Biochemist: The surface this minibinder covers, on a CBS domain-containing protein, is made up mostly of loops and the side of a helix.

The target sequence is: MNAKEKVIKVNEVMTPEVKTIDGLATVAEAIQSMKEKKYGALIVDRRDEHDEYGFITVQGIARHVIENNLSPERVHVYEVMNKPVLSVRPDMNIRYAIRLLEQIDHGRALVIKDGKAVGIVTMYDMVIHYMDSNA

The starting binder is: MTELQKLAIRFHNALADEVGDQSEEVQKIFSKVVDILKKYGPGKTIEELLDIAKKEIDSEVFKKAYKEVTQ

The two are predicted to dock like this:
Amino acid sequence: MNAKEKVIKVNEVMTPEVKTIDGLATVAEAIQSMKEKKYGALIVDRRDEHDEYGFITVQGIARHVIENNLSPERVHVYEVMNKPVLSVRPDMNIRYAIRLLEQIDHGRALVIKDGKAVGIVTMYDMVIHYMDSNA
Amino acid sequence: MTELQKLAIRFHNALADEVGDQSEEVQKIFSKVVDILKKYGPGKTIEELLDIAKKEIDSEVFKKAYKEVTQ
Repeated sequence: MNAKEKVIKVNEVMTPEVKTIDGLATVAEAIQSMKEKKYGALIVDRRDEHDEYGFITVQGIARHVIENNLSPERVHVYEVMNKPVLSVRPDMNIRYAIRLLEQIDHGRALVIKDGKAVGIVTMYDMVIHYMDSNA
Repeated sequence: MTELQKLAIRFHNALADEVGDQSEEVQKIFSKVVDILKKYGPGKTIEELLDIAKKEIDSEVFKKAYKEVTQ
């Protein structure tokens, strides 16, 4: 009936691959992973289903490891990672996801379904893939 | 990531757990939290900001999220 109303969900535009690393991994391993995939951030795995996901970024590594002249081979990801990770549901309307990212001044959210990470969504994803919706 | 951004994220995640993250109620409450953090954040501690939010936001949903965030 009203085919003109455009409702696009996060799961329609998100990146459905979540690149993760173990919190007990070294920062050196994190750097290698970021280099291989050309990502500036990795999601840090939960220790179990009751833990929270974290994330580690090139900016965090630069500031907390390299600037302080620490050895990436001797520092663990959990020592540098940030928590919490902003989470959104896959069925969230992207209009609301955009507003949320703007309010926090944040560039990405982890997409969680039933307590499990199923994707990552960014402002870029929501803009660039807007026209690719199921029409 | 700043301490204010971390606090905002924790409130969002807690509010979303209570009523769903697309709810207009959640979005209104979260906007009030963000407004408080932006207005008072420079020059106040996290504890002071939490006290302001507790006094200014009159919502049972917020009170539950507050408890989750501060435990």

How does the binder sit?

Structural biologist: Its first helix lies along target P84 through S87, the following loop reaches R89 and M92, and its second helix meets Y96, L100, Q103 and I104. All structures and outcomes here are model predictions, untested by experiment. Each round is compared with the reference, the best design so far.

Biochemist: The first substitution in the binder is F30W. What happens?

Structural biologist: F30, in the second helix, rests against target L100, Q103 and I104. The variant underperforms in silico. Tryptophan keeps L100 and I104 and hydrogen-bonds to Q103, but binder Q5 loses contacts with target I104 and D105. The larger ring may disturb the neighbouring helix's fit.

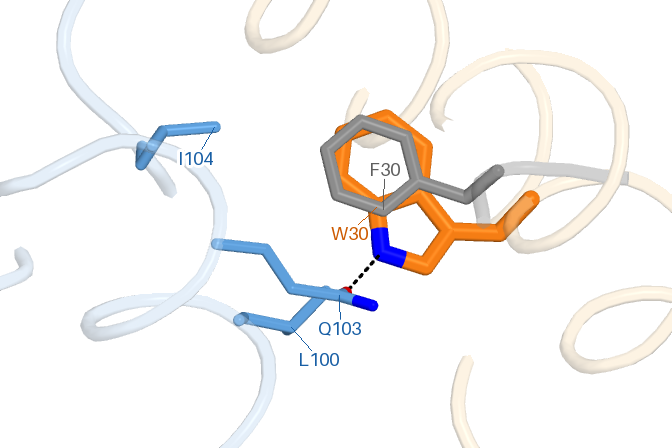
F30W beside target L100, Q103 and I104, with the old side chain gray, the new orange and target residues blue. These views use one predicted model apiece and draw its polar contacts as dashes; the text follows the consensus of the predictions, so the two can differ.

Biochemist: What about T70I?

Structural biologist: T70, in the fourth helix, makes no lasting target contact. The variant is predicted to bind more tightly and becomes the reference. Isoleucine stays off the target too, so contacts don't explain the gain.

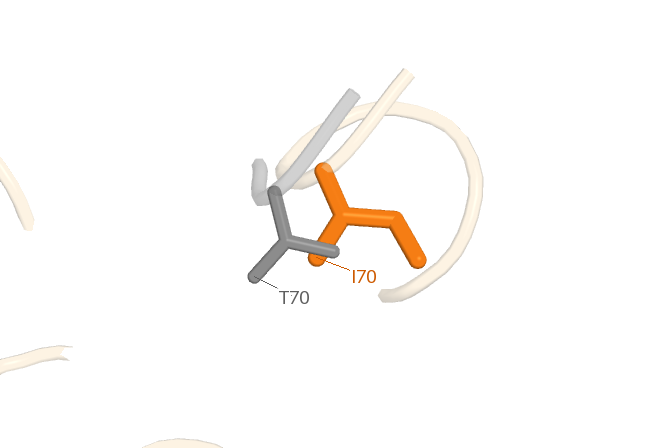
T70I, with no target residue close enough to draw.

Biochemist: And N13R with F30Y?

Structural biologist: N13, in the first helix, hydrogen-bonds to the backbone of target V85 and S87; F30 meets L100, Q103 and I104. The pair is predicted to be severely damaging. Arginine trades those bonds for a salt bridge with target E52, while tyrosine loses I104. A short amide probably suits that backbone better, though either substitution could be responsible.

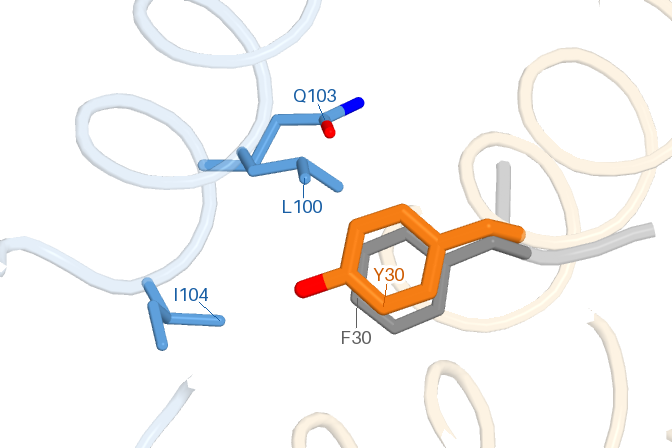
F30Y with target L100, Q103 and I104.

Biochemist: How does G20P with Q22D fare?

Structural biologist: Both sit in the binder loop, where G20 grazes target R89 and Q22 lies against M92. Together they are predicted to be tolerated, with no clear change, so the reference stays. Proline still grazes R89; aspartate keeps M92 and forms a salt bridge with R89. Desolvating those charges may offset their attraction.

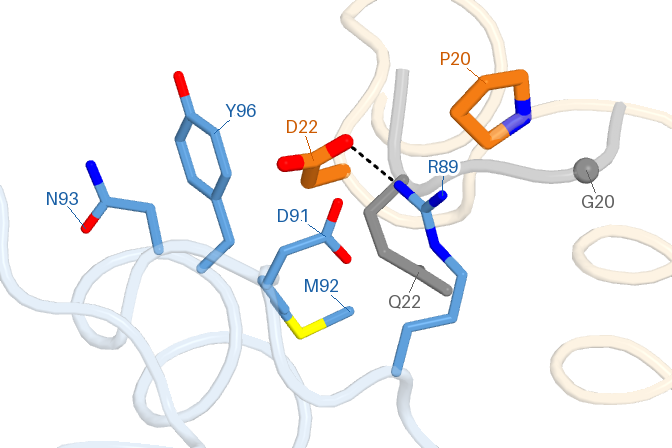
Q22D and G20P near target R89, D91 and M92.

Biochemist: What does I9W do?

Structural biologist: I9, in the first helix, nestles among target P84, L86, I104 and H106. This variant is predicted to bind far more weakly. No reliable bound arrangement emerges, so its contacts are unknown. Tryptophan is plausibly too bulky for this largely hydrophobic hollow.

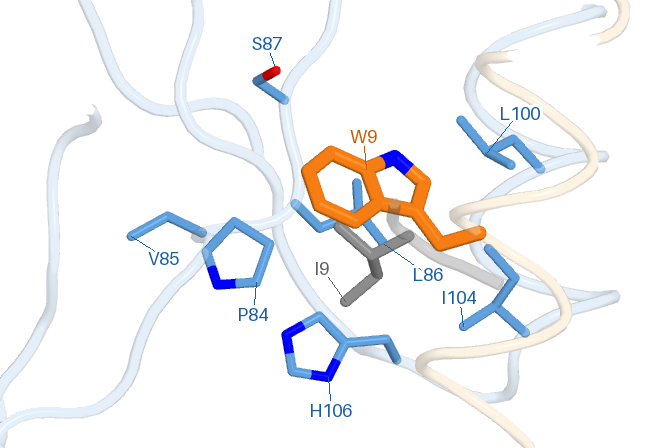
I9W among target P84, L86, I104 and H106.

Biochemist: And I9F?

Structural biologist: Starting from the same isoleucine contacts, it is predicted to diminish binding. Phenylalanine reaches the same partners, but binder Q5 loses its backbone hydrogen bonds to target I104 and D105. Both aromatic substitutions suggest limited room, with this ring perhaps nudging the helix aside.

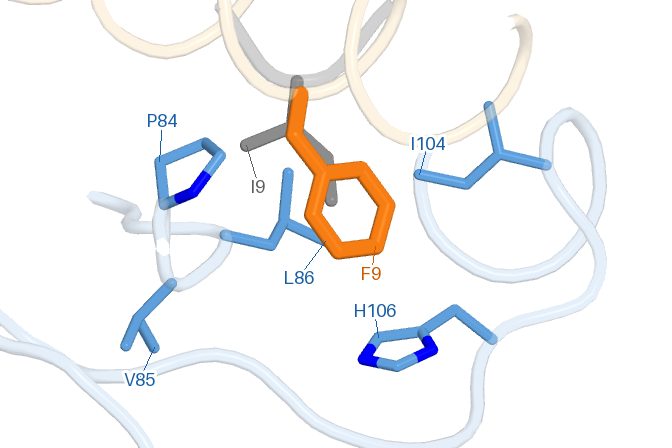
I9F with target P84, L86, I104 and H106.

Biochemist: What about Q5M with Q27R?

Structural biologist: Q5, in the first helix, touches target I104 and hydrogen-bonds to the backbone there and at D105. Q27, in the second, leans on Y96. The pair underperforms badly in silico, and the model cannot place the binder confidently. Methionine cannot reproduce the amide's bonds, a possible cause, but arginine's share is unknown.

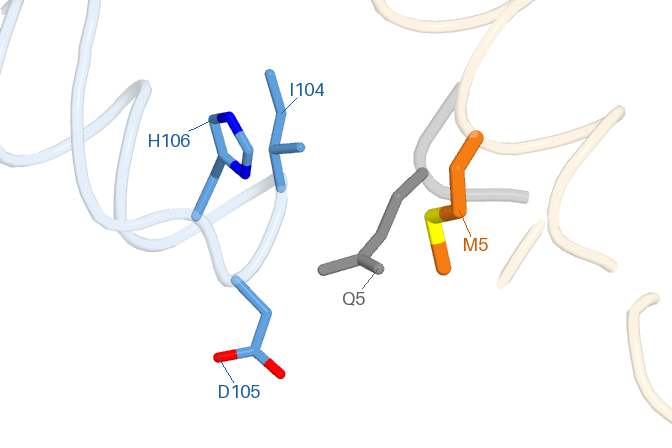
Q5M, laid onto the earlier design's pose, near target I104, D105 and H106.

Biochemist: And K6I with N13L?

Structural biologist: In the first helix, K6 lies against target P84, while N13 bonds to the V85 and S87 backbone. Predicted binding is greatly diminished. Isoleucine only brushes K83 and P84; leucine touches P84 but forms no hydrogen bonds. Losing N13's bonds may matter, as in the arginine variant, although neither round changes it alone.

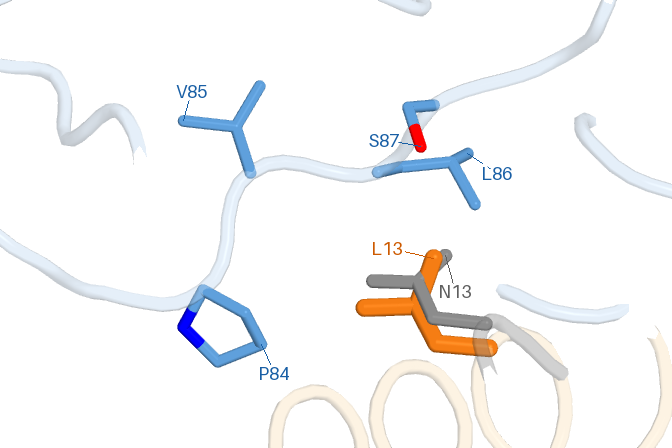
N13L beside target P84, V85, L86 and S87.

Biochemist: What happens with M1S?

Structural biologist: In this reference, the binder's terminal M1 touches target N82. The substitution is predicted to be damaging. Serine finds no stable partner, probably because it lacks methionine's reach and nonpolar surface.

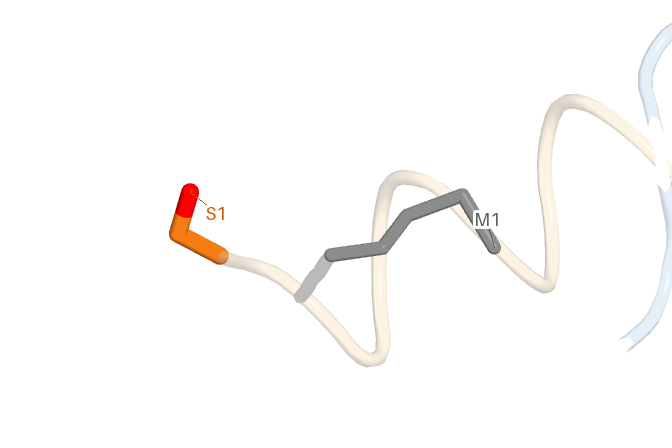
M1S, with the old binder laid onto the new pose and no target residue close enough to draw.

Biochemist: How about H12N with D17K?

Structural biologist: Both are in the first helix. H12 contacts target L86 and L100 and hydrogen-bonds to the S87 backbone; D17 has no regular partner. The pair outperforms in silico and becomes the reference. Asparagine preserves histidine's contacts, and lysine stays off the target. Binder A16 and Q22 gain contacts with target R89, and binder E24 with Y96. A smaller residue 12 may let this region settle closer, but this round cannot apportion credit.

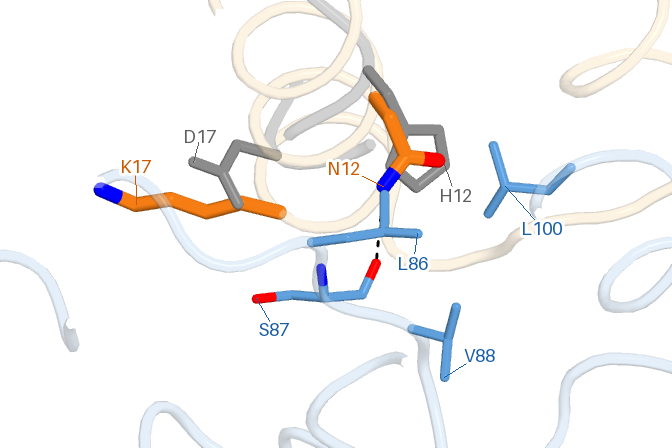
H12N and D17K, with target L86, S87, V88 and L100.

Biochemist: What does N12H do, with K17 still present?

Structural biologist: N12 touches target L86 and L100 and bonds to the S87 backbone. The reversal is predicted to bind more weakly. Histidine keeps those contacts, but binder A16 and Q22 lose target R89, and binder D21 approaches the like-charged target D91. This isolates a benefit of asparagine, probably through how it seats the loop. K17's own contribution remains unknown.

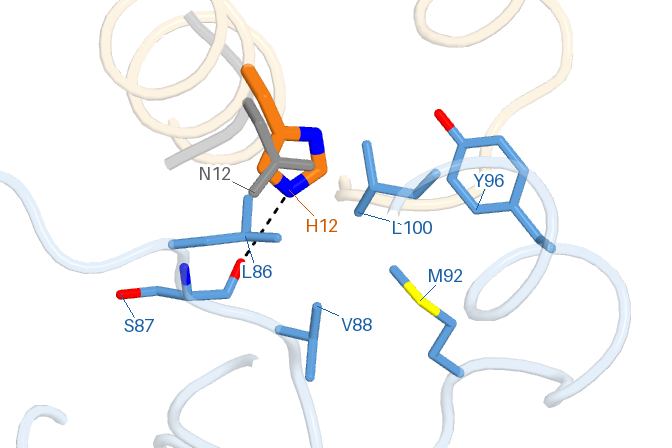
N12H with target L86, S87 and L100.

Biochemist: And V19M with D21W?

Structural biologist: V19, late in the first helix, has no persistent target contact; loop residue D21 skims target R89. Together the substitutions are predicted to be highly damaging. Methionine stays off the target and tryptophan reaches M92, but binder A16 and G20 lose R89. The added bulk may displace the loop.

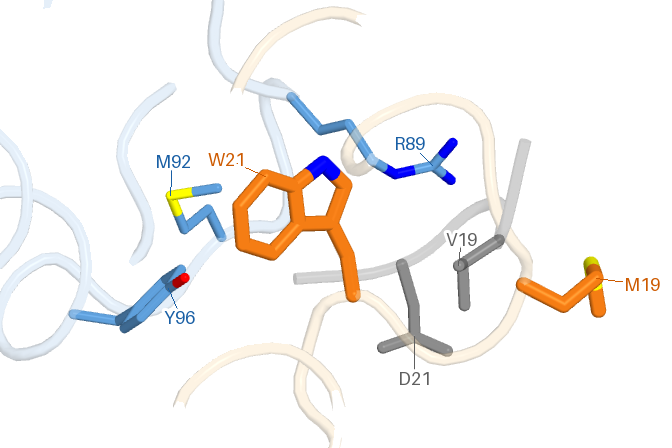
D21W and V19M, with target R89, M92 and Y96.

Biochemist: What about A8G with E24R?

Structural biologist: A8, in the first helix, lightly touches target I104; E24, in the second, rests on Y96. The variant is predicted to bind much more weakly. Glycine still skims I104, arginine only grazes Y96, and binder A16 loses target R89. Glycine could destabilize the helix, or the charge reversal could loosen the Y96 contact.

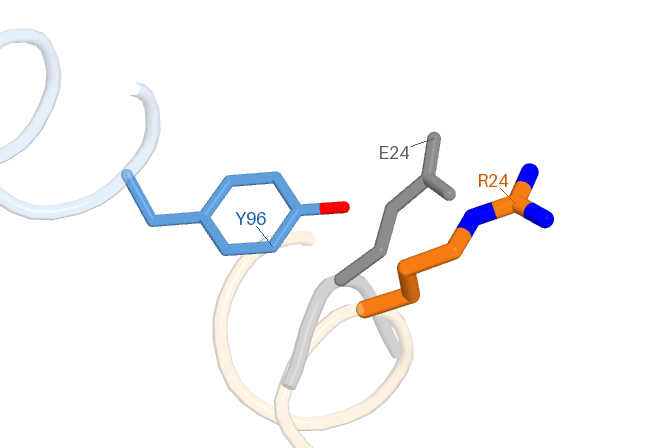
E24R beside target Y96.

Biochemist: How does Q5Y with Q22I fare?

Structural biologist: Q5 bonds to the backbone of target I104 and D105. Q22 now bonds to the R89 backbone and lies against R89 and M92. The pair underperforms heavily in silico. Tyrosine touches I104 without those bonds, and isoleucine disengages. Both amides' backbone bonds disappear, and either loss could explain the drop.

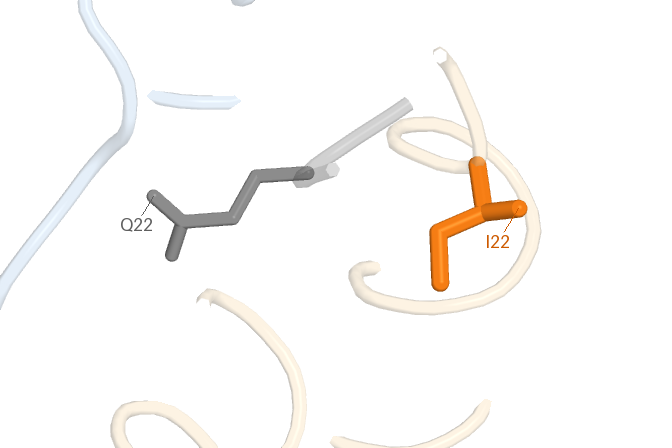
Q22I, with the old binder laid onto the new pose and no target residue close enough to draw.

Biochemist: And A16S with S23T?

Structural biologist: A16, in the first helix, sits against target R89; loop residue S23 brushes Y96. The combination is predicted to diminish binding sharply. Threonine gains contact with Y96, but serine barely reaches R89, and binder Q27 loses target M92. A hydroxyl may suit position 16 poorly, or threonine's branching may strain the loop.

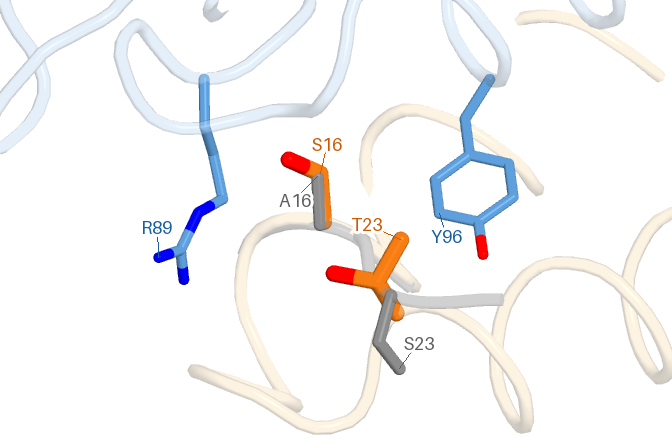
A16S and S23T with target R89 and Y96.

Biochemist: What about K6I with E24R?

Structural biologist: K6 lies against target P84, and E24 against Y96. Predicted binding is far weaker. Isoleucine hardly touches P84, arginine leaves the target, and binder A16 and Q22 lose contacts with target R89. Both substitutions loosen their local contacts, as before, but neither appears alone, so blame stays uncertain.

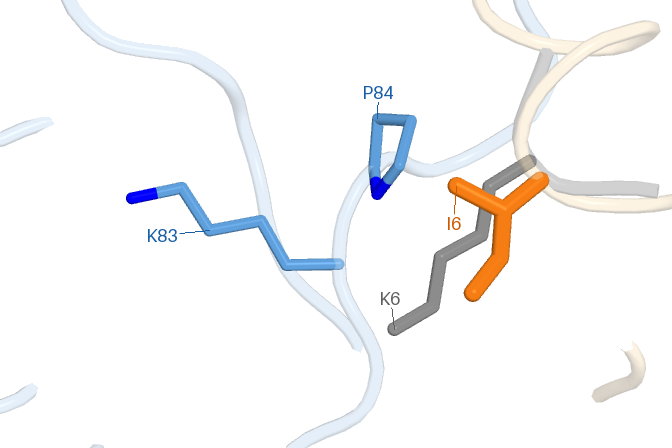
K6I near target K83 and P84.

Biochemist: And Q22D by itself?

Structural biologist: Q22 contacts target R89 and M92 and bonds to the R89 backbone. The substitution is predicted to be very damaging. Aspartate keeps M92 and bonds to the N93 backbone instead, while binder A16 loses R89 and binder E24 loses Y96. Its side chain cannot donate a hydrogen bond as glutamine's can. The earlier tolerance came alongside G20P and before Q22 bonded to R89, so there was perhaps less to lose.

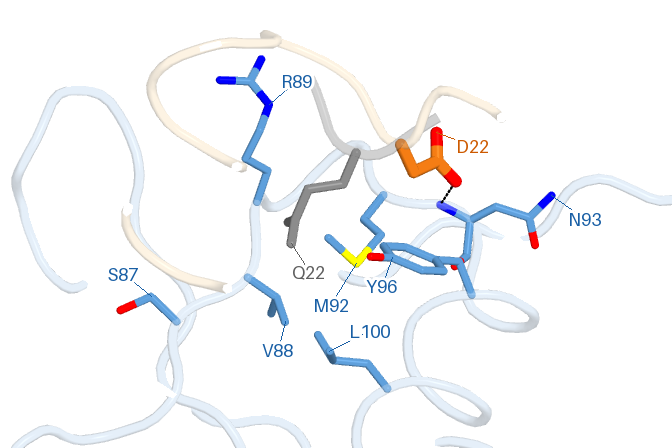
Q22D near target R89, M92 and N93.

Biochemist: What happens with Q5F and S23Y?

Structural biologist: Q5 bonds to the backbone of target I104 and D105, while S23 skims Y96. The pair underperforms by a wide margin in silico. Tyrosine hydrogen-bonds to R89 and D91 and touches M92 and Y96, but phenylalanine keeps only nonpolar contact with I104, and binder N12 loses target L100. The new contacts may not repay the lost backbone bonds, though tyrosine could itself shift the binder.

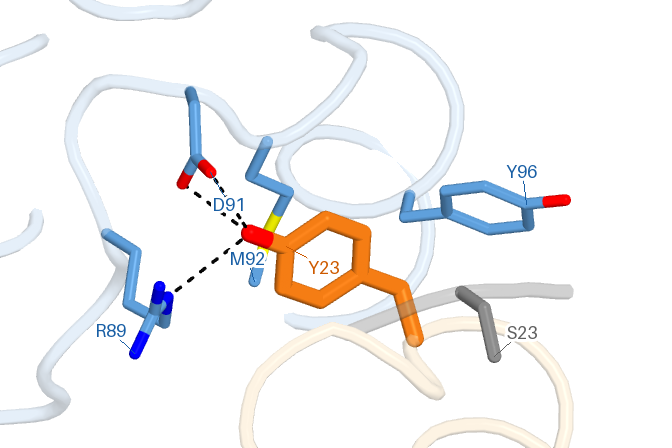
S23Y with target R89, D91, M92 and Y96.

Biochemist: Which design is best overall?

Structural biologist: The one carrying T70I, H12N and D17K. It is predicted to bind far more tightly than the start, with a confidently modelled interface.

Its sequence is: MTELQKLAIRFNNALAKEVGDQSEEVQKIFSKVVDILKKYGPGKTIEELLDIAKKEIDSEVFKKAYKEVIQ

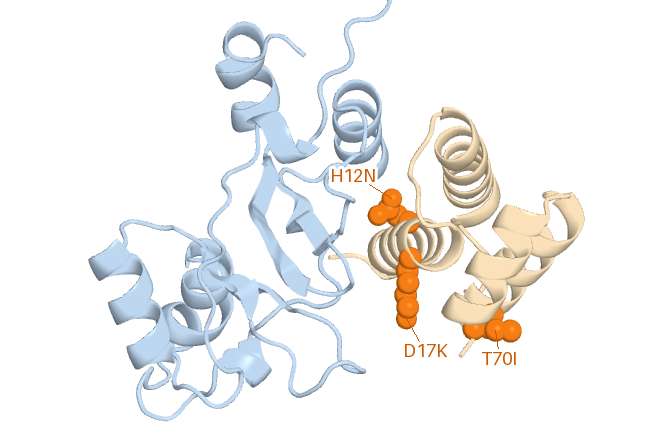
The final complex, with the target pale blue, the binder pale orange and changed side chains as orange spheres.

Biochemist: So what does this target want from a binder?

Structural biologist: The predictions favor amides that meet its backbone: binder Q5 at target I104 and D105, N12 at S87, N13 at V85 and S87, and Q22 at R89. The evidence is direct for N12 and Q22; Q5 and N13 change only in pairs.

They also favor well-fitted nonpolar side chains: binder I9 among target P84, L86 and I104, F30 against L100, Q103 and I104, and M1 at the edge. Around these, the model has binder K6 on target P84, R10 in a salt bridge with E52, A16 and G20 at R89, E24 and Q27 on Y96, and S31 bonded to Q103.

The predictions argue against aromatic rings at binder position 9, tryptophan at 30, histidine at 12, serine at 1, and trading backbone hydrogen bonds for bulk or charge.